Interviewer: The target is an NADPH-dependent FMN reductase-like domain-containing protein from Methanobrevibacter: MFTYILNMSKYIIVTGSPRVGANSDAIAEFIKESLGTNDVEIWNIYEKDYTYCHADNACKELGHCSIDDDATDLVADLKEADGAFLISPIYFGRLPGPVYTIIDRFYGVFNPAKGLDVPSPDKKIGFVLTMGGDEEAVKNAEPVAAQAGFAFSVVGFGASDSVILGGNNDPTAFANSDEEQAKVKTLVDWML

The starting binder is a nanobody: QVQLQESGGGLVQAGGSLRLSCAASGSIDNFNQVGWYRQAPGKQRELVAVILFGEIVYADSVKGRFTISRDNAKNTVYLQMDSLRPEDTAVYYCNALPVGKSVRAYWGQGTQVTVSS

Predicted complex (target, then binder):
Amino acid sequence: MFTYILNMSKYIIVTGSPRVGANSDAIAEFIKESLGTNDVEIWNIYEKDYTYCHADNACKELGHCSIDDDATDLVADLKEADGAFLISPIYFGRLPGPVYTIIDRFYGVFNPAKGLDVPSPDKKIGFVLTMGGDEEAVKNAEPVAAQAGFAFSVVGFGASDSVILGGNNDPTAFANSDEEQAKVKTLVDWML
Amino acid sequence: QVQLQESGGGLVQAGGSLRLSCAASGSIDNFNQVGWYRQAPGKQRELVAVILFGEIVYADSVKGRFTISRDNAKNTVYLQMDSLRPEDTAVYYCNALPVGKSVRAYWGQGTQVTVSS
Repeated sequence: MFTYILNMSKYIIVTGSPRVGANSDAIAEFIKESLGTNDVEIWNIYEKDYTYCHADNACKELGHCSIDDDATDLVADLKEADGAFLISPIYFGRLPGPVYTIIDRFYGVFNPAKGLDVPSPDKKIGFVLTMGGDEEAVKNAEPVAAQAGFAFSVVGFGASDSVILGGNNDPTAFANSDEEQAKVKTLVDWML
Repeated sequence: QVQLQESGGGLVQAGGSLRLSCAASGSIDNFNQVGWYRQAPGKQRELVAVILFGEIVYADSVKGRFTISRDNAKNTVYLQMDSLRPEDTAVYYCNALPVGKSVRAYWGQGTQVTVSS
């Protein structure tokens, strides 16, 4: 039996759009291809089975969340990842409810006595946010990415950056936009 | 650009107290996360205390003995360390994640705390 060890980084791409085949899927595949031979997992929050945090604080004694669902697995995978991306629309100047539901599940691993991760500038999360609007709308979206980036420090991410793309119902819009692809490529290059 | 400078470390006998300070080059009321970490020789850096979104969290090993606080007017974060034990011996680091367009963790240079038995 032959075993070889690949020196690969592990990345997780979390997608937060409810539409299958939408631009978020095209963006996720573009990022995966741009990461090359690294180990990449794509995780669509609308295709998973999980619940919100129950706020029972059982995790503080256990050292892990008492709920065992797909969000529990994602949080564990994020702790072990070398980097991550979140692809998400912006609704009403904020991330969608399911994204915040996942972020709330980080509470299950926020326990210094049981092994809290140290936020490292080398463990990065990149945000690809889709929204309509002009330069003013884009400027108003920047705090949303920063707020989410702080939350990811709980699972060890110590750096974040973001790109903003236009909202578009045409599922081929990203695939046909050299400009948007270049923005995402810049974010991938920053990740690497 | 933020710079963090720790002070207040030193040698102290077991059972004693020290107060660490971390001065920031900018306003710390723009930080959603400020805290203290430590690293003993041959060990990984570990959390000691953090203020995260206004909530205070301590490592179990220091709970009841250490107190984190901040003074926004002085742009300073404090760690009051009471009932010190030899196992608290480490380099203590201040950490902050400022509010901005992107997040980047900033770390101080560290201050040595040595607790003799």

Numbering runs sequentially along each chain, without an antibody scheme. Where does the nanobody sit?

Designer: Its CDR loops gather around target Phe150, on a helix, while CDR3 hydrogen-bonds to the backbone at target Gly158 and Ser160. CDR2 and the framework cover the target loop from Phe110 to Pro119. Every structure and binding effect here is computed, not measured.

Interviewer: Take phenylalanine 53 to leucine in CDR2, with proline 98 to lysine and valine 103 to leucine in CDR3.

Designer: This variant is a better predicted binder and becomes the parent, the base for further replacements. Leu103 keeps valine's backbone hydrogen bonds, trading target Ala146 for Gly158 and Ala159. Leu53 still meets target Phe150, and Lys98 has no lasting contact. Leucine's longer reach at 103 may help, but nothing isolates it.

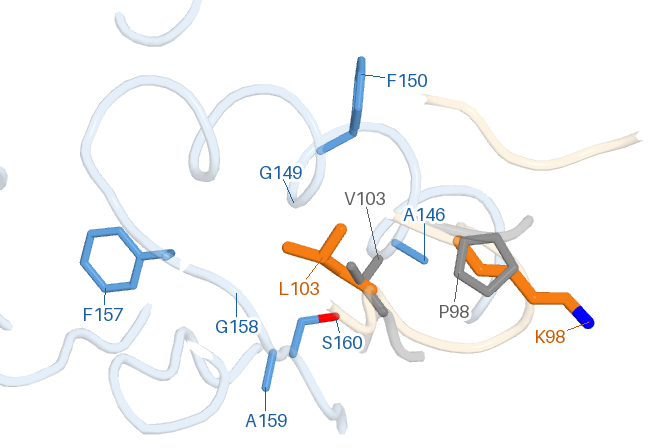
Valine 103 to leucine and proline 98 to lysine, with target Phe150 and Phe157 to Ser160; old side chains are gray, new ones orange and target residues blue. Here and below, any dashes link polar atoms that lie close in one sampled model; some don't hold up in repeat predictions, and the text doesn't count them.

Interviewer: What about leucine 52 to valine in CDR2, leucine 97 to phenylalanine and serine 102 to arginine in CDR3?

Designer: They are predicted to diminish binding. The nanobody shifts, and positions 52 and 97 both lose target Phe150, suggesting that leucine fits better. Arg102 only grazes the target.

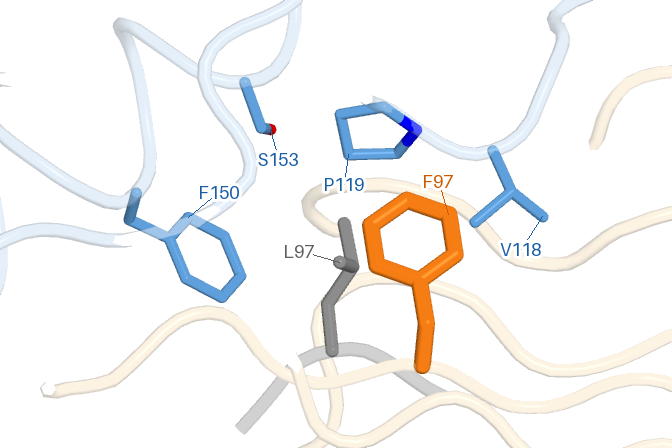
Leucine 97 to phenylalanine, with target Pro119 and Phe150.

Interviewer: And aspartate 29 to serine in CDR1, isoleucine 56 to leucine in CDR2, and alanine 105 to proline in CDR3?

Designer: The calculation strongly disfavors them and finds no reliable placement. Of these positions, only Ala105 had steady contacts, including a backbone hydrogen bond with target Gly158. Proline lacks an amide hydrogen and could disrupt that pairing.

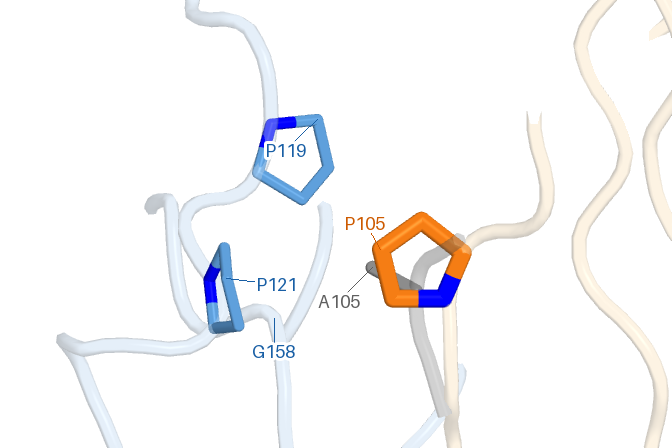
Alanine 105 to proline, with target Pro119, Pro121 and Gly158.

Interviewer: Consider asparagine 32 to proline in CDR1, with asparagine 95 to tryptophan and valine 99 to tyrosine in CDR3.

Designer: That is a far poorer predicted binder. Trp95 gains packing against target Pro119 and Tyr99 hydrogen-bonds to target Gln147's backbone, but binder Leu103 loses target Phe150, and framework contacts go too. The larger rings may unsettle the fit.

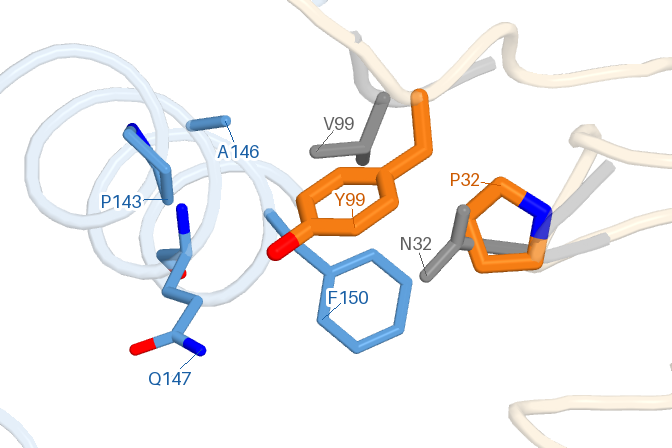
Valine 99 to tyrosine and asparagine 32 to proline, with target Gln147 and Phe150.

Interviewer: How about valine 57 to isoleucine in CDR2, with glycine 100 to aspartate and lysine 101 to glycine in CDR3?

Designer: The calculation disfavors them. Ile57 retains target Pro112, and Asp100 has no steady partner. Removing Lys101 erases a salt bridge with target Glu142, a plausible cost.

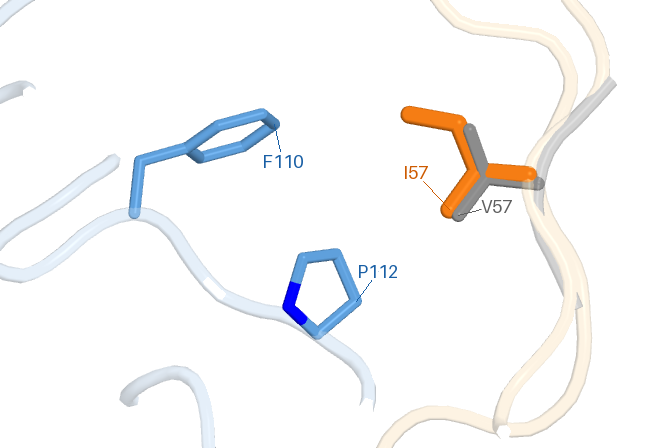
Valine 57 to isoleucine, with target Phe110 and Pro112.

Interviewer: Suppose we combine leucine 52 to glutamate, leucine 53 to isoleucine and glycine 100 to glutamate.

Designer: Predicted binding falls sharply, leaving the pose uncertain. Both leucines lay against target Phe150, and Leu52 also against target Phe110. A charge probably suits those aromatic rings poorly.

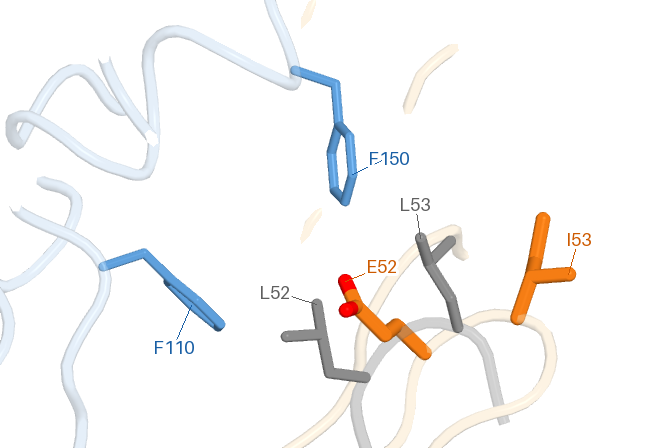
Leucine 52 to glutamate and leucine 53 to isoleucine, with target Phe110 and Phe150.

Interviewer: And asparagine 32 to alanine, leucine 97 to proline and valine 99 to isoleucine?

Designer: This is a much poorer predicted binder, without a dependable pose. All these positions touched target Phe150, so reshaping them together may spoil the fit around its ring.

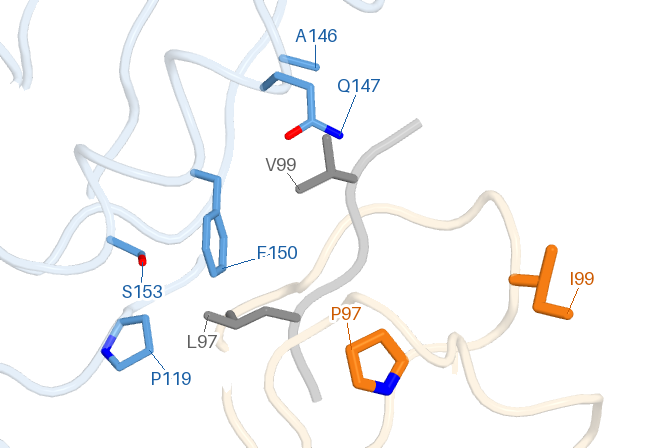
Leucine 97 to proline and valine 99 to isoleucine, laid onto the parent's pose, with target Pro119 and Phe150.

Interviewer: What happens with aspartate 29 to serine, valine 57 to isoleucine and glycine 100 to aspartate?

Designer: Predicted binding is essentially unchanged, so the parent stays. Ser29 remains clear of the target, Ile57 keeps target Pro112, and Asp100 merely brushes the helix. This points to the missing Lys101 as the earlier problem when positions 57 and 100 changed alongside it.

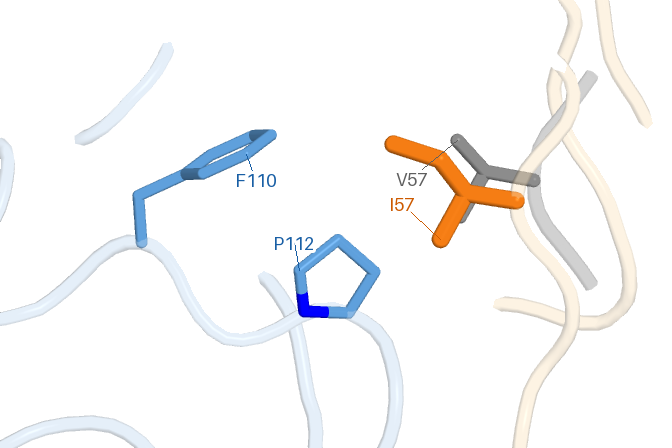
Valine 57 to isoleucine, with target Phe110 and Pro112.

Interviewer: Take tyrosine 58 to phenylalanine in CDR2, lysine 101 to leucine and leucine 103 to glycine.

Designer: They are predicted to diminish binding severely, and no convincing pose emerges. Tyr58 was peripheral, but the other replacements remove the salt bridge and the side chain lodged between the target's helix and strand. Either loss could matter.

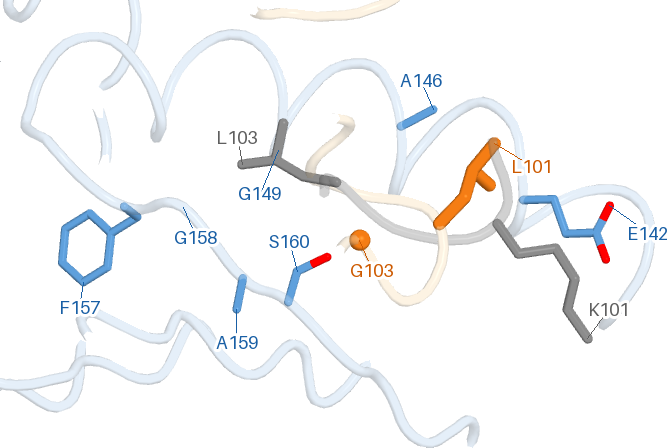
Leucine 103 to glycine and lysine 101 to leucine, with target Glu142, Gly149 and Ala159.

Interviewer: What of tyrosine 58 to serine, leucine 97 to methionine and glycine 100 to serine?

Designer: The variant is heavily disfavored by the calculation, with no trustworthy placement. Only Leu97 made substantial contacts, spanning target Pro119 and Phe150. Flexible methionine may fill that space less well, though the old contacts hardly explain so large a drop.

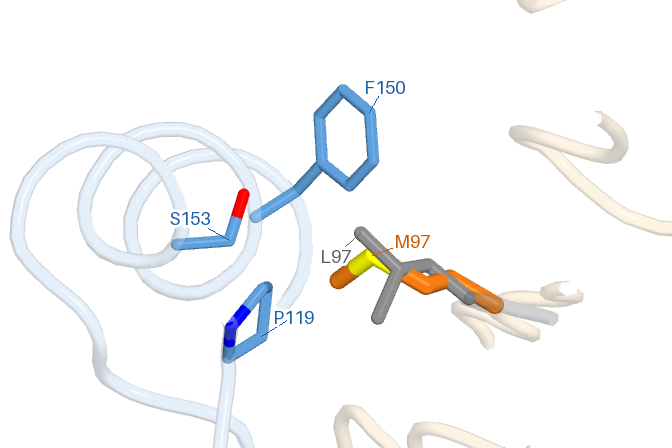
Leucine 97 to methionine, with target Pro119 and Phe150.

Interviewer: And asparagine 32 to glutamine with serine 102 to glycine?

Designer: These are predicted to boost binding, and the variant becomes the parent. Gln32 keeps target Phe150, and Gly102, like serine, scarcely meets the target. Binder Leu103 gains target Ser153, but some packing and the Lys101 salt bridge disappear. The contacts leave the gain unexplained; glycine might ease the loop's turn.

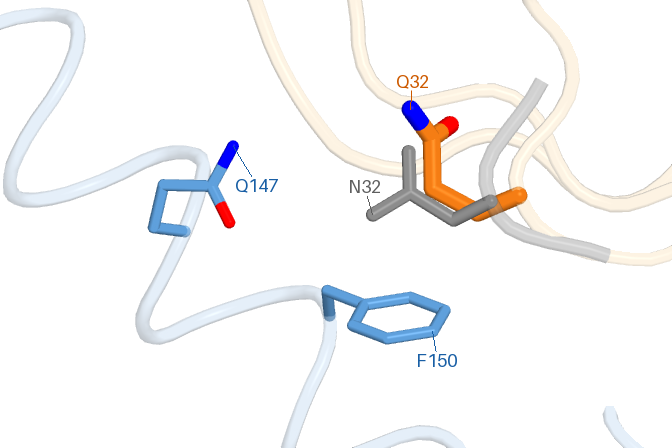
Asparagine 32 to glutamine, with target Gln147 and Phe150.

Interviewer: Consider leucine 52 to phenylalanine, valine 57 to proline and leucine 97 to glycine.

Designer: That makes a far poorer predicted binder. Phe52 adds target Phe150 and Val154, and Pro57 keeps target Pro112. However, Gly97 gives up target Pro119, and binder Asp60 loses its backbone hydrogen bond with target Ala113. The extra packing apparently cannot compensate.

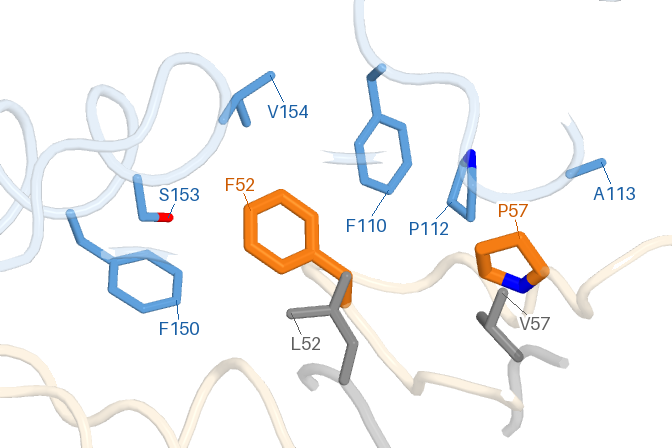
Leucine 52 to phenylalanine and valine 57 to proline, with target Phe110, Pro112, Phe150 and Val154.

Interviewer: How about leucine 53 to threonine and glycine 102 to phenylalanine?

Designer: The pair is disfavored by the calculation. Thr53, shorter and more polar, lets go of target Phe150. Phe102 finds little to touch, while neighboring Leu103 loses target Gly149 and Ser153.

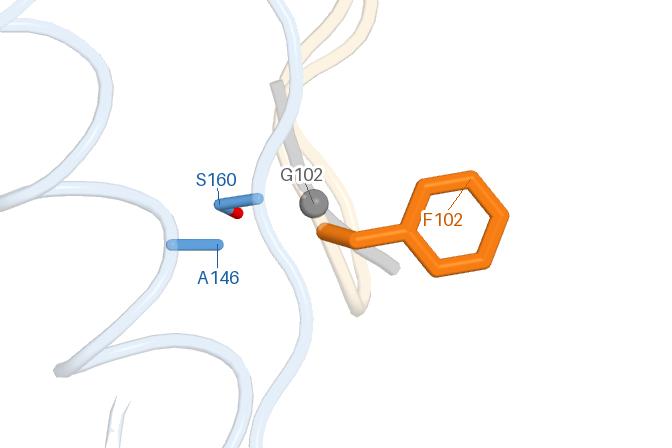
Glycine 102 to phenylalanine, with target Ala146 and Ser160.

Interviewer: And leucine 53 to phenylalanine, tyrosine 58 to tryptophan and glycine 102 to glutamine?

Designer: They yield a poorer predicted binder. Phe53 retains target Phe150, Trp58 stays peripheral, and Gln102 gains a hydrogen bond to target Asp161. Yet binder Leu103 again loses target Gly149 and Ser153, hinting that bulk at 102 disturbs its neighbor.

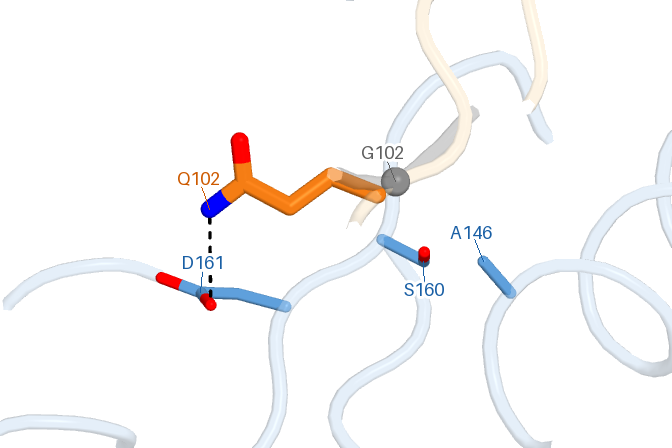
Glycine 102 to glutamine, with target Ala146, Ser160 and Asp161.

Interviewer: Within CDR3, take valine 99 to glutamate, glycine 100 to proline and alanine 105 to proline.

Designer: The calculation strongly disfavors this variant and cannot place it reliably. Val99 rested on nonpolar target Ala146 and Phe150, unlikely partners for a charge. The prolines restrict the loop, and Pro105 again threatens the pairing with target Gly158.

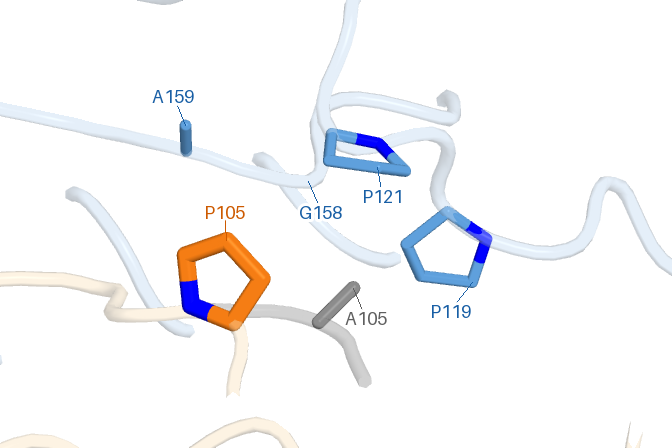
Alanine 105 to proline, with target Pro119, Gly158 and Ala159.

Interviewer: What about phenylalanine 31 to leucine in CDR1, with valine 57 to isoleucine and alanine 59 to valine in CDR2?

Designer: This is a better predicted binder and becomes the parent. Leu31 makes no steady contact, Ile57 keeps target Pro112, and Val59 extends a light touch to target Lys114 and Gly115. Framework Tyr37 and Leu47 gain packing on target Pro119 and Pro112, respectively. That loop may fit more snugly, though no single replacement earns the credit.

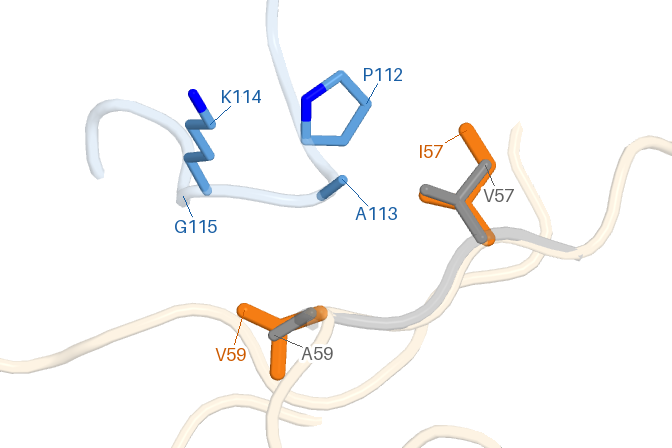
Alanine 59 to valine and valine 57 to isoleucine, with target Pro112 to Gly115.

Interviewer: And leucine 53 to isoleucine with lysine 101 to methionine?

Designer: Together they are predicted to diminish binding greatly. Ile53, branched near the backbone like threonine, also loses target Phe150. In this parent Lys101 forms a salt bridge with target Asp161; neutral Met101 only rests against target Glu142.

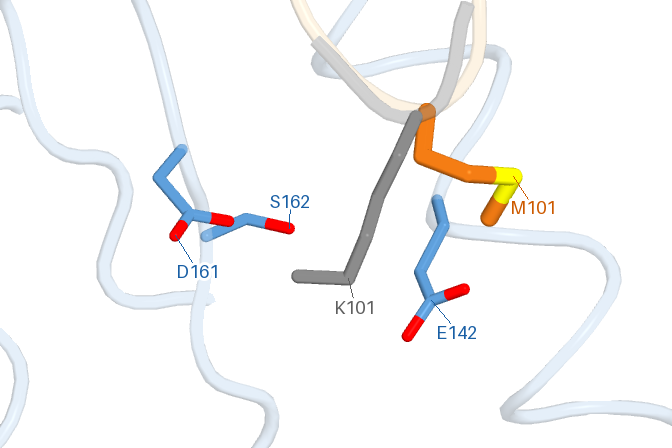
Lysine 101 to methionine, with target Glu142 and Asp161.

Interviewer: How do glutamine 32 to asparagine, glycine 100 to aspartate and lysine 101 to glycine fare?

Designer: They give a poorer predicted binder. Asn32 still touches target Phe150, but Asp100 finds no partner and Gly101 forfeits the salt bridge. Charge loss beside acidic target residues is again a likely contributor.

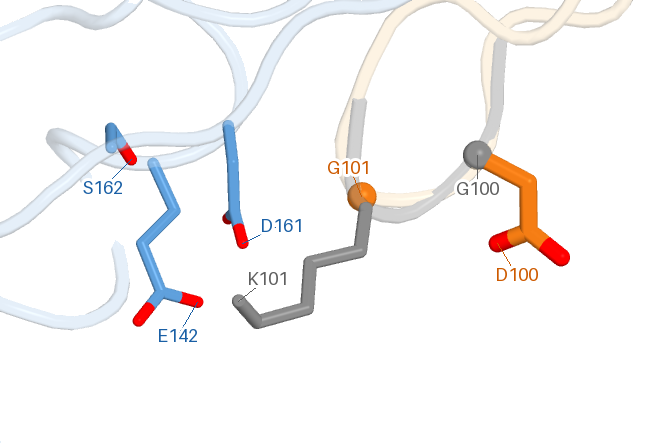
Lysine 101 to glycine and glycine 100 to aspartate, with target Glu142 and Asp161.

Interviewer: Which design comes out best overall?

Designer: The parent carrying Leu31, Gln32, Leu53, Ile57, Val59, Lys98, Gly102 and Leu103. It is a far better predicted binder than the start, with a confidently modelled interface: QVQLQESGGGLVQAGGSLRLSCAASGSIDNLQQVGWYRQAPGKQRELVAVILLGEIIYVDSVKGRFTISRDNAKNTVYLQMDSLRPEDTAVYYCNALKVGKGLRAYWGQGTQVTVSS

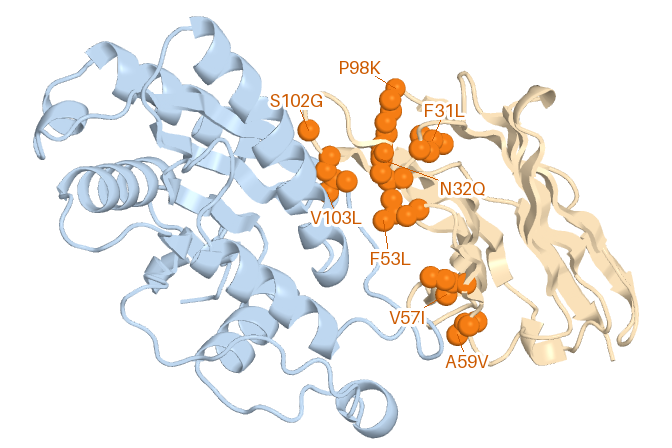
The final complex, with the target pale blue, the binder pale orange and side chains that differ from the start as orange spheres.

Interviewer: So what does this target want from a binder?

Designer: The predictions favor medium-sized nonpolar side chains around target Phe150: leucines at binder positions 53, 97 and 103 and valine at 99, joined by polar Gln32. Binder Leu52, Ile57 and framework Tyr37, Leu47 and Trp107 cover the target's largely nonpolar loop. Preserve the backbone hydrogen bonds from binder Asp60, Leu103 and Ala105 to target Ala113, Ser160 and Gly158, respectively. Keep lysine at 101, near target Glu142 and Asp161, and a small residue at 102.

Though always tested in combination, the replacements the predictions warn against are proline at 105, isoleucine or threonine at 53, acids at 52 or 99, and departures from Leu97. New contacts alone are a poor guide when they come at the expense of established ones.